Nanobody variants against sperm-specific class P protein 16

The target is sperm-specific class P protein 16, from a nematode of the order Rhabditida. The site spans lysine-bearing strands, an asparagine-rich loop and a short, alanine-rich helix.

Target sequence: MSLTADPPACTVPAAGGSSTHKLVNGGADKLIFKIKSSNNNEYRIVPVFGFVDPSGSKDVVITRTAGAPKEDKLVVHFAPAPADATDAQAAFAAVTPAGTVTIPMSATA

Starting nanobody: QLQLVESGGGLVQAGGSMRLSCAASRNVILDEAGWHRQAPGKQRELVAKIYGDIIYYADSVKGRFTISRDNTKNTVYLQMNSLKVEDTAVYYCAADVPNEVDTYWGQGTQVTVSS

Structure prediction before any mutation:
């Protein structure tokens, strides 16, 4: 069971910008995920919860608003999706995370 | 550094009630919070979790346990009613906070249910 991010890192201007990252499921099990950010003040993440089909991918858009440059990160927590789950946010409440993917976030002056 | 402090544990007879509290060491909203328990010789298991408007309970405690939170006190509660001997465990509070990627864990509080 594996989940990876492509590109694996986010670099955006400190004044603002967007970066799109594919969460890639290289395995045969459907995955459920939840994304946590070290900086919710300057970064918005869409979606925060979701599913990635077997051998599929899901786009995650990272959008930064203006703020002082600093190093930050996202951590994507993932696990096999509960059977018949359709609401990722509700279903993740019952899930024990099985792995993580970290996306470093850098802001350029 | 955030610390979570559990309180309210102790000895109680079967059929009784007990309320656990989990307080944050600083003024922070506990965005996603829950209670886990570990009985002797068993793996830690999720008991209850609250995240926004979503509440989860393990099947073994549904109808008997209620999780709630008070954001003005940075505290999460677990009300445990109709306690059974099999509820005996160390209960751990776990929580996430905004702008942090790690989950924080308390030291645990012992709950012992006697027959």
């Amino acid at each position: 069971m594996s989940l990876t991010a492509d590109p694996p890192a986010c670099t955006v201007p400190a004044a603002g910008g967007s970066s799109t990252h594919k969460l890639v499921n290289g395995g045969a099990d459907k995955l459920i995920f939840k994304i946590k950010s070290s900086n919710n003040n300057e970064y918005r993440i869409v979606p925060v919860f979701g599913f990635v089909d077997p051998s599929g991918s899901k786009d995650v858009v990272i959008t930064r608003t203006a703020g002082a440059p600093k190093e930050d990160k996202l951590v994507v927590h993932f696990a096999p999706a509960p059977a018949d789950a359709t609401d990722a946010q509700a279903a993740f409440a019952a899930v024990t995370p099985a792995g993580t993917v970290t996306i470093p976030m850098s802001a350029t002056a | 550094q955030l610390q979570l402090v559990e309180s309210g544990g102790g000895l109680v007879q079967a059929g009784g009630s007990m309320r656990l509290s989990c307080a944050a060491s600083r003024n922070v909203i506990l965005d996603e919070a829950g209670w886990h328990r570990q009985a002797p010789g068993k793996q830690r298991e999720l008991v209850a979790k609250i995240y926004g408007d979503i509440i989860y309970y393990a099947d073994s405690v549904k109808g008997r346990f209620t999780i709630s939170r008070d954001n003005t006190k940075n505290t999460v509660y677990l009300q445990m009613n109709s306690l059974k001997v099999e509820d005996t465990a160390v209960y751990y509070c776990a929580a996430d906070v905004p702008n942090e990627v790690d989950t924080y864990w308390g030291q645990g509080t012992q709950v012992t249910v006697s027959s």

All structures and outcomes here are computed, and none is measured. Residues are numbered sequentially along each chain, not by an antibody scheme.

In the starting model, binder Glu32 in CDR1 and Asp96 in CDR3 pair with target lysines. CDR2 covers the target helix, while the tip of CDR3 reaches the loop around target Asn40.

Variant 1 is N99Y+V101Y. In CDR3, Asn99 rests on target Asn40 and hydrogen-bonds to its backbone, while Val101 lies against target Lys36, Ser37, Ser38 and Val75. Predicted affinity decreases sharply. No reliable complex emerges, possibly because one or both tyrosines are too bulky for these sites.

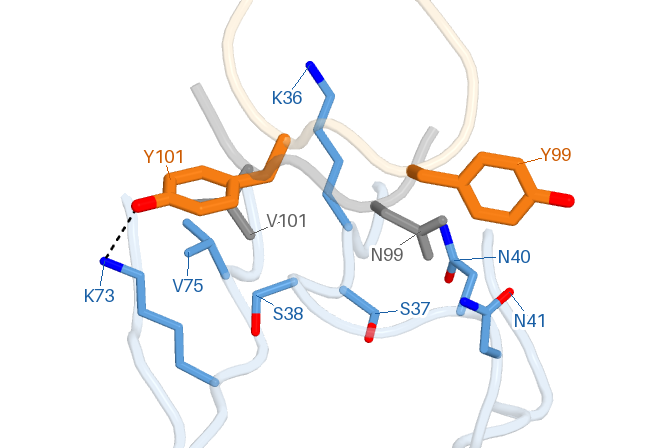
N99Y+V101Y near target Lys36, Asn40 and Val75, with old side chains gray, new ones orange and target residues blue. In every panel, a dashed line is a polar contact in that particular model; the text counts only contacts that most of the models share.

Variant 2, V97Q+N99R, replaces Val97, which has no lasting target contact, and Asn99, the partner of target Asn40. Predicted binding is far weaker than for the start. The nanobody has no well-defined placement; a long, positive arginine may be a poor substitute for a short amide that bonds to backbone.

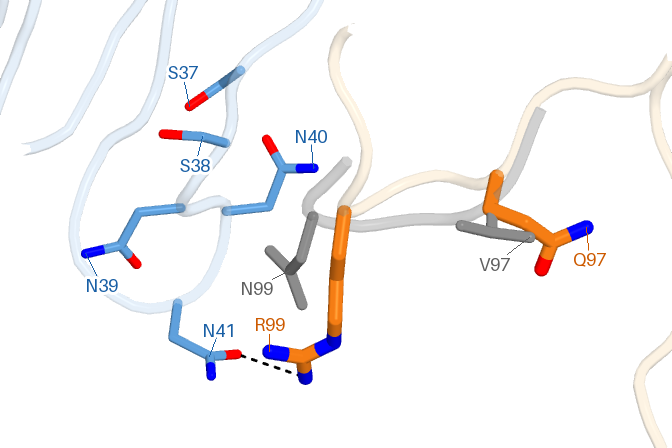
V97Q+N99R beside target Ser38, Asn39 and Asn40.

Variant 3 is E100Q+V101F. Binder Glu100 only grazes target Lys36 through Ser38, the stretch on which Val101 sits. Predicted affinity falls far below that of the start, and the binding geometry is uncertain. Crowding by phenylalanine or loss of negative charge near the lysine could be responsible.

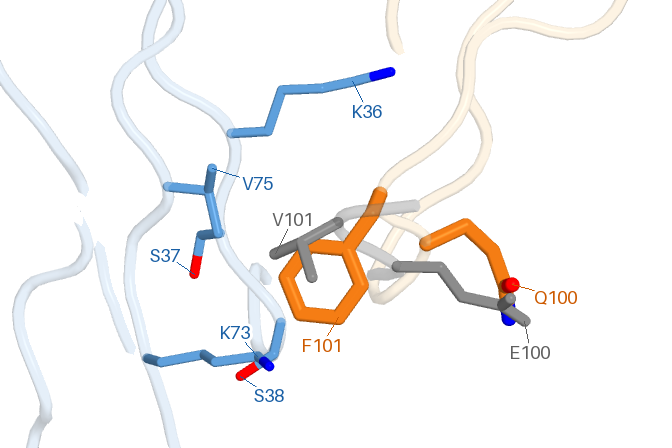
E100Q+V101F with target Lys36, Ser38, Lys73 and Val75.

Variant 4, V28A+P98W, changes Val28 in CDR1, which makes no persistent contact, and Pro98 in CDR3, which brushes target Asn40. Predicted affinity increases, making this the best design so far. Trp98 lies against Asn40, while Ala28 stays off the interface. Elsewhere, binder Asp31 gains a salt bridge to target Lys34, Lys49 a hydrogen bond to the target Val95 backbone, and Thr103 a hydrogen bond to target Lys36. The broad indole may cover the loop better, although neither mutation is tested alone.

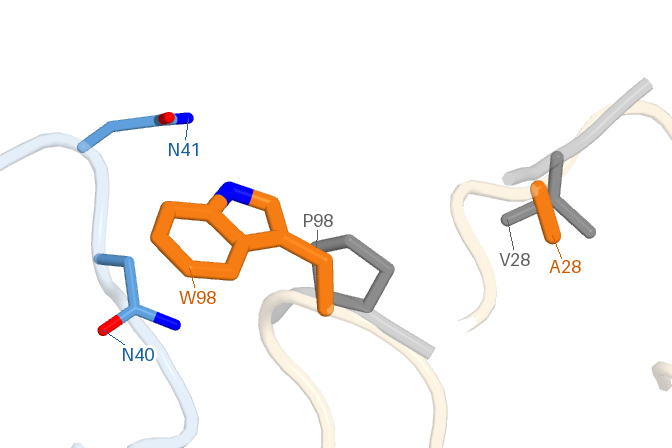
V28A+P98W, shown with target Asn40 and Asn41.

Variant 5 adds D96S+V101L to variant 4. Asp96 forms salt bridges with target Lys34 and Lys36, and Val101 contacts target Lys36 through Ser38, Lys73 and Val75. Predicted binding is weaker. Leu101 keeps the same partners, but Ser96 hardly reaches Lys36, and binder Asn99 loses some contact with target Asn40. The missing carboxylate is a plausible cause, despite a new salt bridge from binder Asp31 to Lys36.

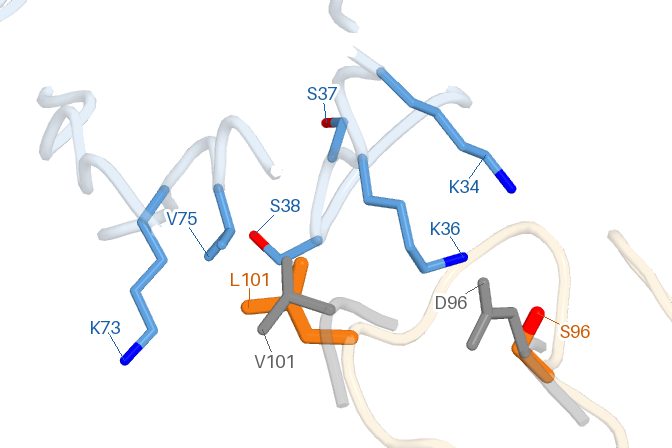
D96S+V101L among target Lys34, Lys36, Lys73 and Val75.

Variant 6 is E32V+K49F. Glu32 pairs with target Lys34, while Lys49 in CDR2 touches target Ala93 and bonds to the target Val95 backbone. The result is a large decrease in predicted affinity, with no dependable model of the complex. Neither hydrophobic replacement can supply the original polar interaction, which may explain the loss.

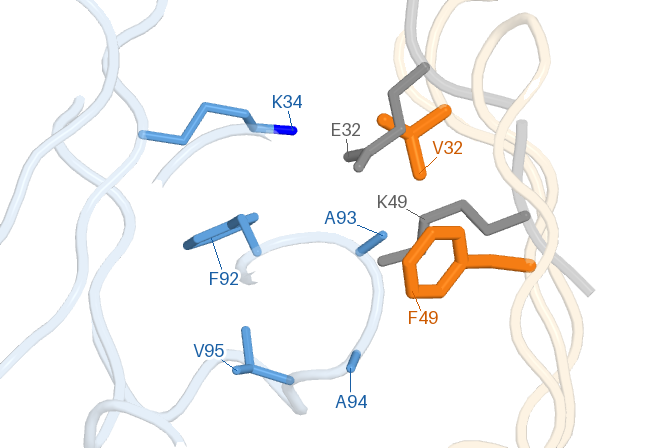
E32V+K49F with target Lys34, Ala93 and Val95.

Variant 7, Y56M+N99G, alters Tyr56 in CDR2, which covers target Ala93 and Ala94, and Asn99, which contacts target Asn39 and hydrogen-bonds to target Asn40. Predicted binding is much weaker than for variant 4, and the docking is unresolved. Glycine removes the amide and may loosen CDR3, while methionine lacks the flat ring that covers the helix.

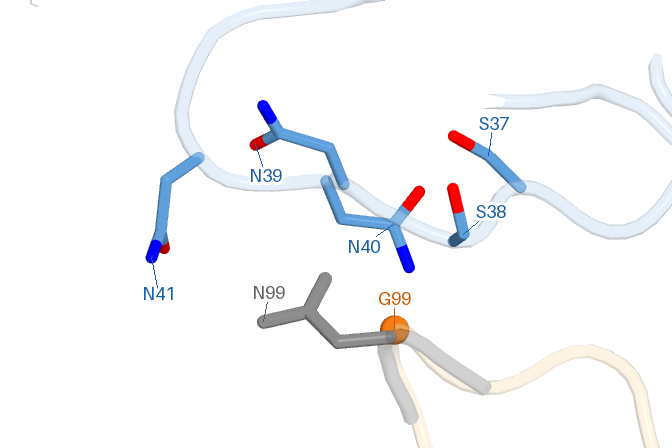
N99G beside target Ser38, Asn39 and Asn40.

Variant 8 is E32W+Y56M, replacing the salt-bridge partner of target Lys34 and the ring over target Ala93 and Ala94. Predicted affinity decreases. Trp32 makes only glancing contact with Lys34, and Met56 retains Ala93 but not Ala94. Neighbouring contacts rearrange, apparently without making up for the lost charge pair and reduced helix coverage.

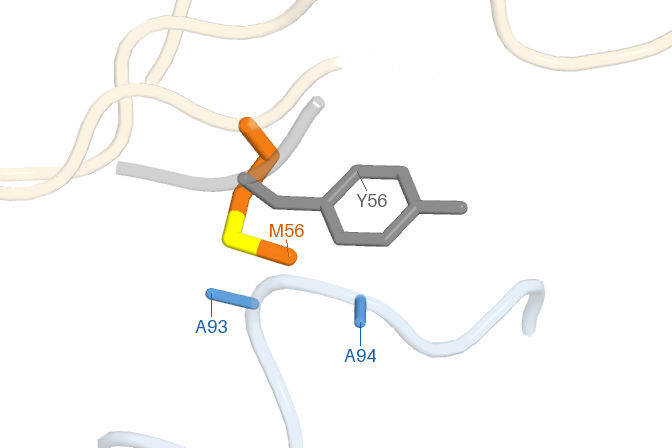
Y56M next to target Ala93 and Ala94.

Variant 9, D31I+N99S, changes Asp31 in CDR1, paired with target Lys34, and Asn99, set against target Asn39 and Asn40. Predicted binding is far weaker, so variant 4 remains the best design so far. The new contacts cannot be assigned, but isoleucine carries no charge and serine may be too short to reach the loop backbone.

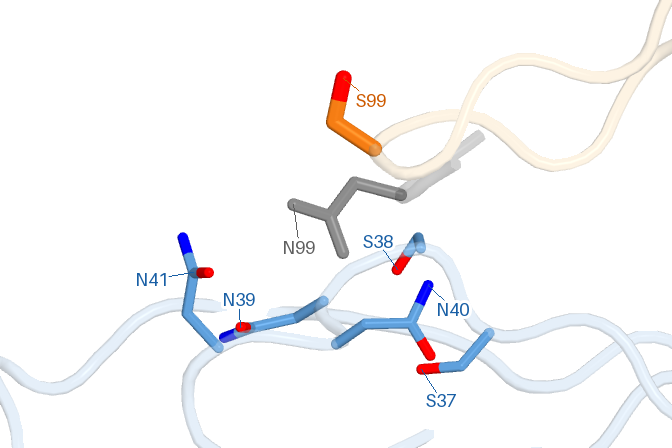
N99S near target Asn39, Asn40 and Asn41.

Variant 10 is K49R+D96E. Lys49 meets target Ala93 and the target Val95 backbone, and Asp96 bridges target Lys34 and Lys36. Predicted binding is stronger, and both mutations carry forward. Arg49 bonds to the backbone of target Phe92, Ala93 and Val95, while Glu96 keeps both lysine partners. The backbones of binder Val97 and Trp98 gain hydrogen bonds to target Lys36 and Asn40, respectively. Binder Asp31 switches from Lys34 to Lys36, and binder Asn99 gives up some contact with Asn40. Keeping the charges while extending their reach may improve the fit, though the mutations' contributions cannot be separated.

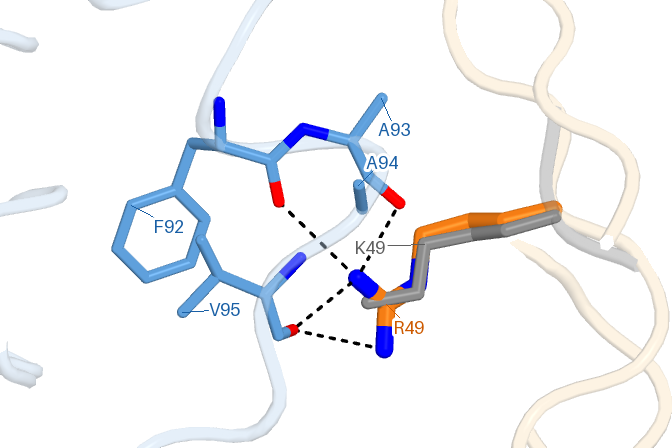
K49R alongside target Phe92, Ala93 and Val95.

Variant 11 adds W98S+V101L to variant 10. Trp98 lies against target Asn40 and Asn41, and Val101 against target Lys36 through Ser38 and Val75. Predicted affinity decreases steeply. Ser98 scarcely meets Asn40, and binder Asp31 and Val97 lose their bonds to Lys36. Because Leu101 keeps and even extends the valine's contacts, loss of the indole seems the likelier cause, although a cost from leucine is not excluded.

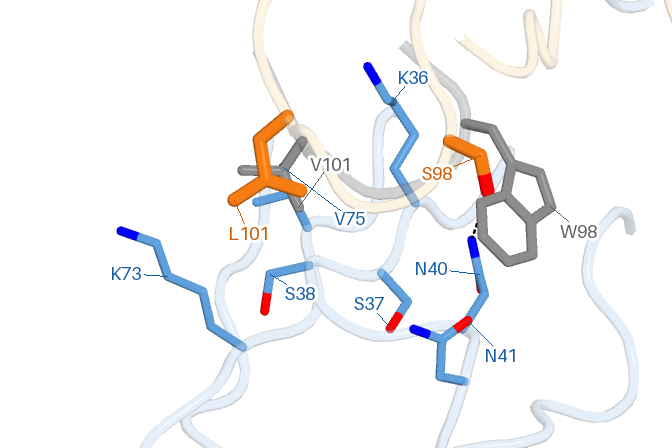
W98S+V101L with target Lys36, Asn40, Asn41 and Val75.

Variant 12, R49K+Y51Q, lies in CDR2. Arg49 bonds to backbone at the end of the target helix, and Tyr51 leans on target Phe49 and Gln89. Predicted affinity increases over variant 10, and this becomes the best design so far. Gln51 contacts target Phe49 and Ala93 and hydrogen-bonds to the backbone of Gln89 and Ala93. The restored binder Lys49 bonds to the backbone of target Phe92 and Ala93, though not Val95. The glutamine amide plausibly suits the exposed helix backbone, and arginine appears dispensable in this setting.

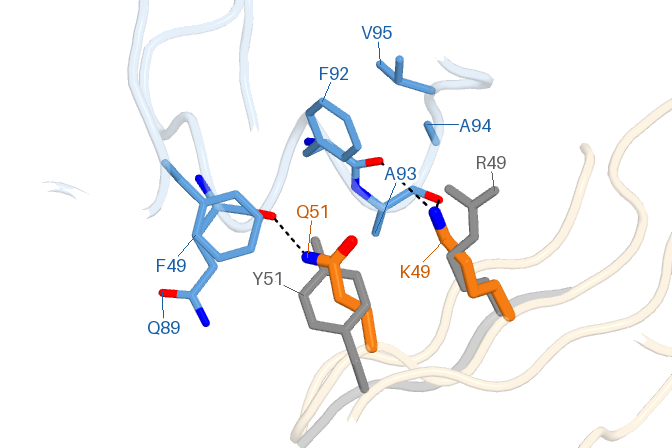
R49K+Y51Q near target Phe49, Gln89, Phe92 and Ala93.

Variant 13 adds Q51D+I54R to variant 12. Gln51 bonds to the helix backbone, and Ile54 rests on target Gln89, Ala90 and Ala93. Predicted binding is weaker. Both new residues hydrogen-bond to Gln89, and Arg54 forms a salt bridge with target Asp87. These gains probably fail to offset the lost backbone bonds and reduced packing against target Phe49, Ala90 and Ala93.

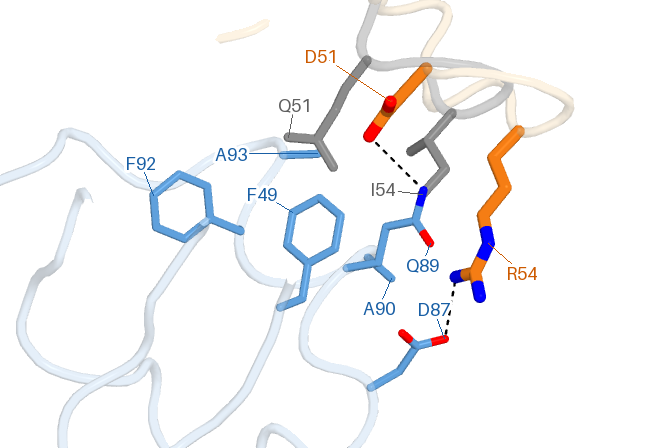
Q51D+I54R among target Phe49, Asp87, Gln89 and Ala93.

Variant 14 is E32D+Y56R. Glu32 pairs with target Lys34, and Tyr56 covers target Ala93 and Ala94. A large decrease in predicted affinity follows. Asp32 keeps the salt bridge, but Arg56 sits on target Ala90 and Ala93, and binder Lys49 loses its backbone hydrogen bonds. Arginine may disturb the seating of CDR2, although the shorter acid could also contribute.

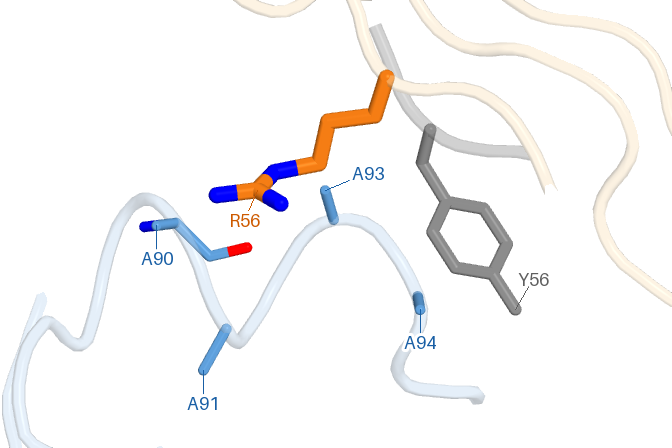
Y56R beside target Ala90, Ala93 and Ala94.

Variant 15, Y56D+N99S, replaces the ring on the helix alanines and the amide bonded to the target Asn40 backbone. Predicted binding is much weaker than for variant 12, with no trustworthy placement of the nanobody. Aspartate is probably ill suited to the nonpolar alanines, and serine may again fall short of the loop.

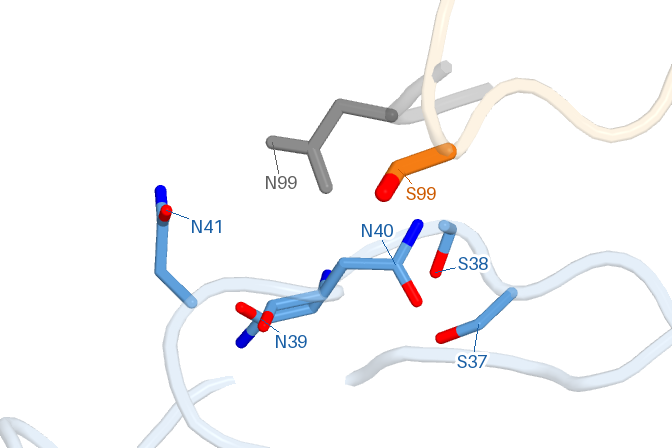
N99S laid onto the earlier design's pose, with target Ser38, Asn39 and Asn40.

Variant 16 is Q51D+W98P. Gln51 engages target Phe49, Gln89 and Ala93, while Trp98 touches target Asn40 and bonds to it through its own backbone. Predicted affinity decreases greatly. Asp51 pairs with target Lys34 instead of the helix, and Pro98 makes no lasting contact. The new salt bridge seems a poor trade for contacts at both helix and loop.

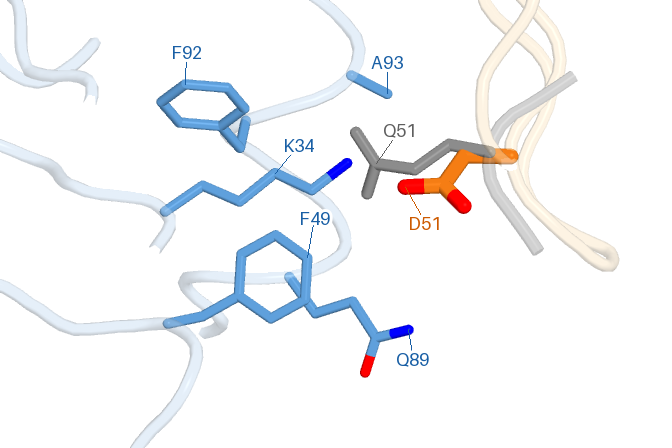
Q51D with target Lys34, Phe49, Gln89 and Ala93.

The best design overall is variant 12, which differs from the start by V28A+Y51Q+D96E+P98W. Its predicted binding is far stronger than that of the start, and its modelled interface is well defined.

Final nanobody: QLQLVESGGGLVQAGGSMRLSCAASRNAILDEAGWHRQAPGKQRELVAKIQGDIIYYADSVKGRFTISRDNTKNTVYLQMNSLKVEDTAVYYCAAEVWNEVDTYWGQGTQVTVSS

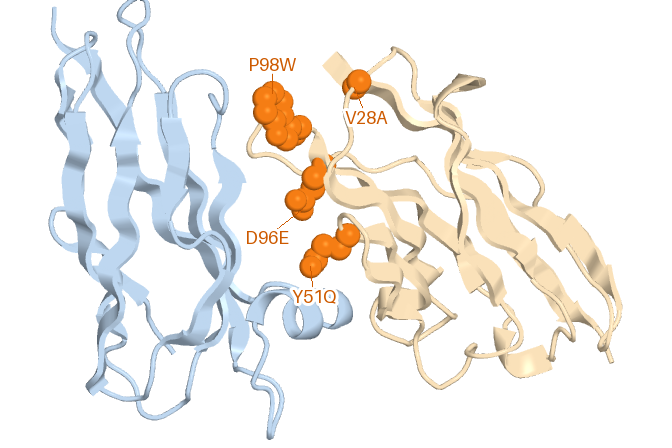
The final complex, with the target pale blue, the binder pale orange and side chains that differ from the start as orange spheres.

Because mutations come in pairs, preferences at single positions are inferences. Opposite target Lys34 and Lys36, the predictions favor acidic side chains at binder positions 31, 32 and 96. Along the target helix, they favor hydrogen-bond donors that reach its backbone, with lysine or arginine at binder position 49 and glutamine at 51, while binder Ile54 and Tyr56 cover the alanines. At the target Asn40 loop, they favor binder Trp98 and Asn99, with a compact Val101 on the adjoining strands. Every variant that replaces Asn99 loses a well-defined complex.

The predictions argue against removing the acids, placing an aromatic ring at binder position 101, shrinking Trp98, replacing Tyr56, or putting charges at positions 51 and 54, even where a new salt bridge forms.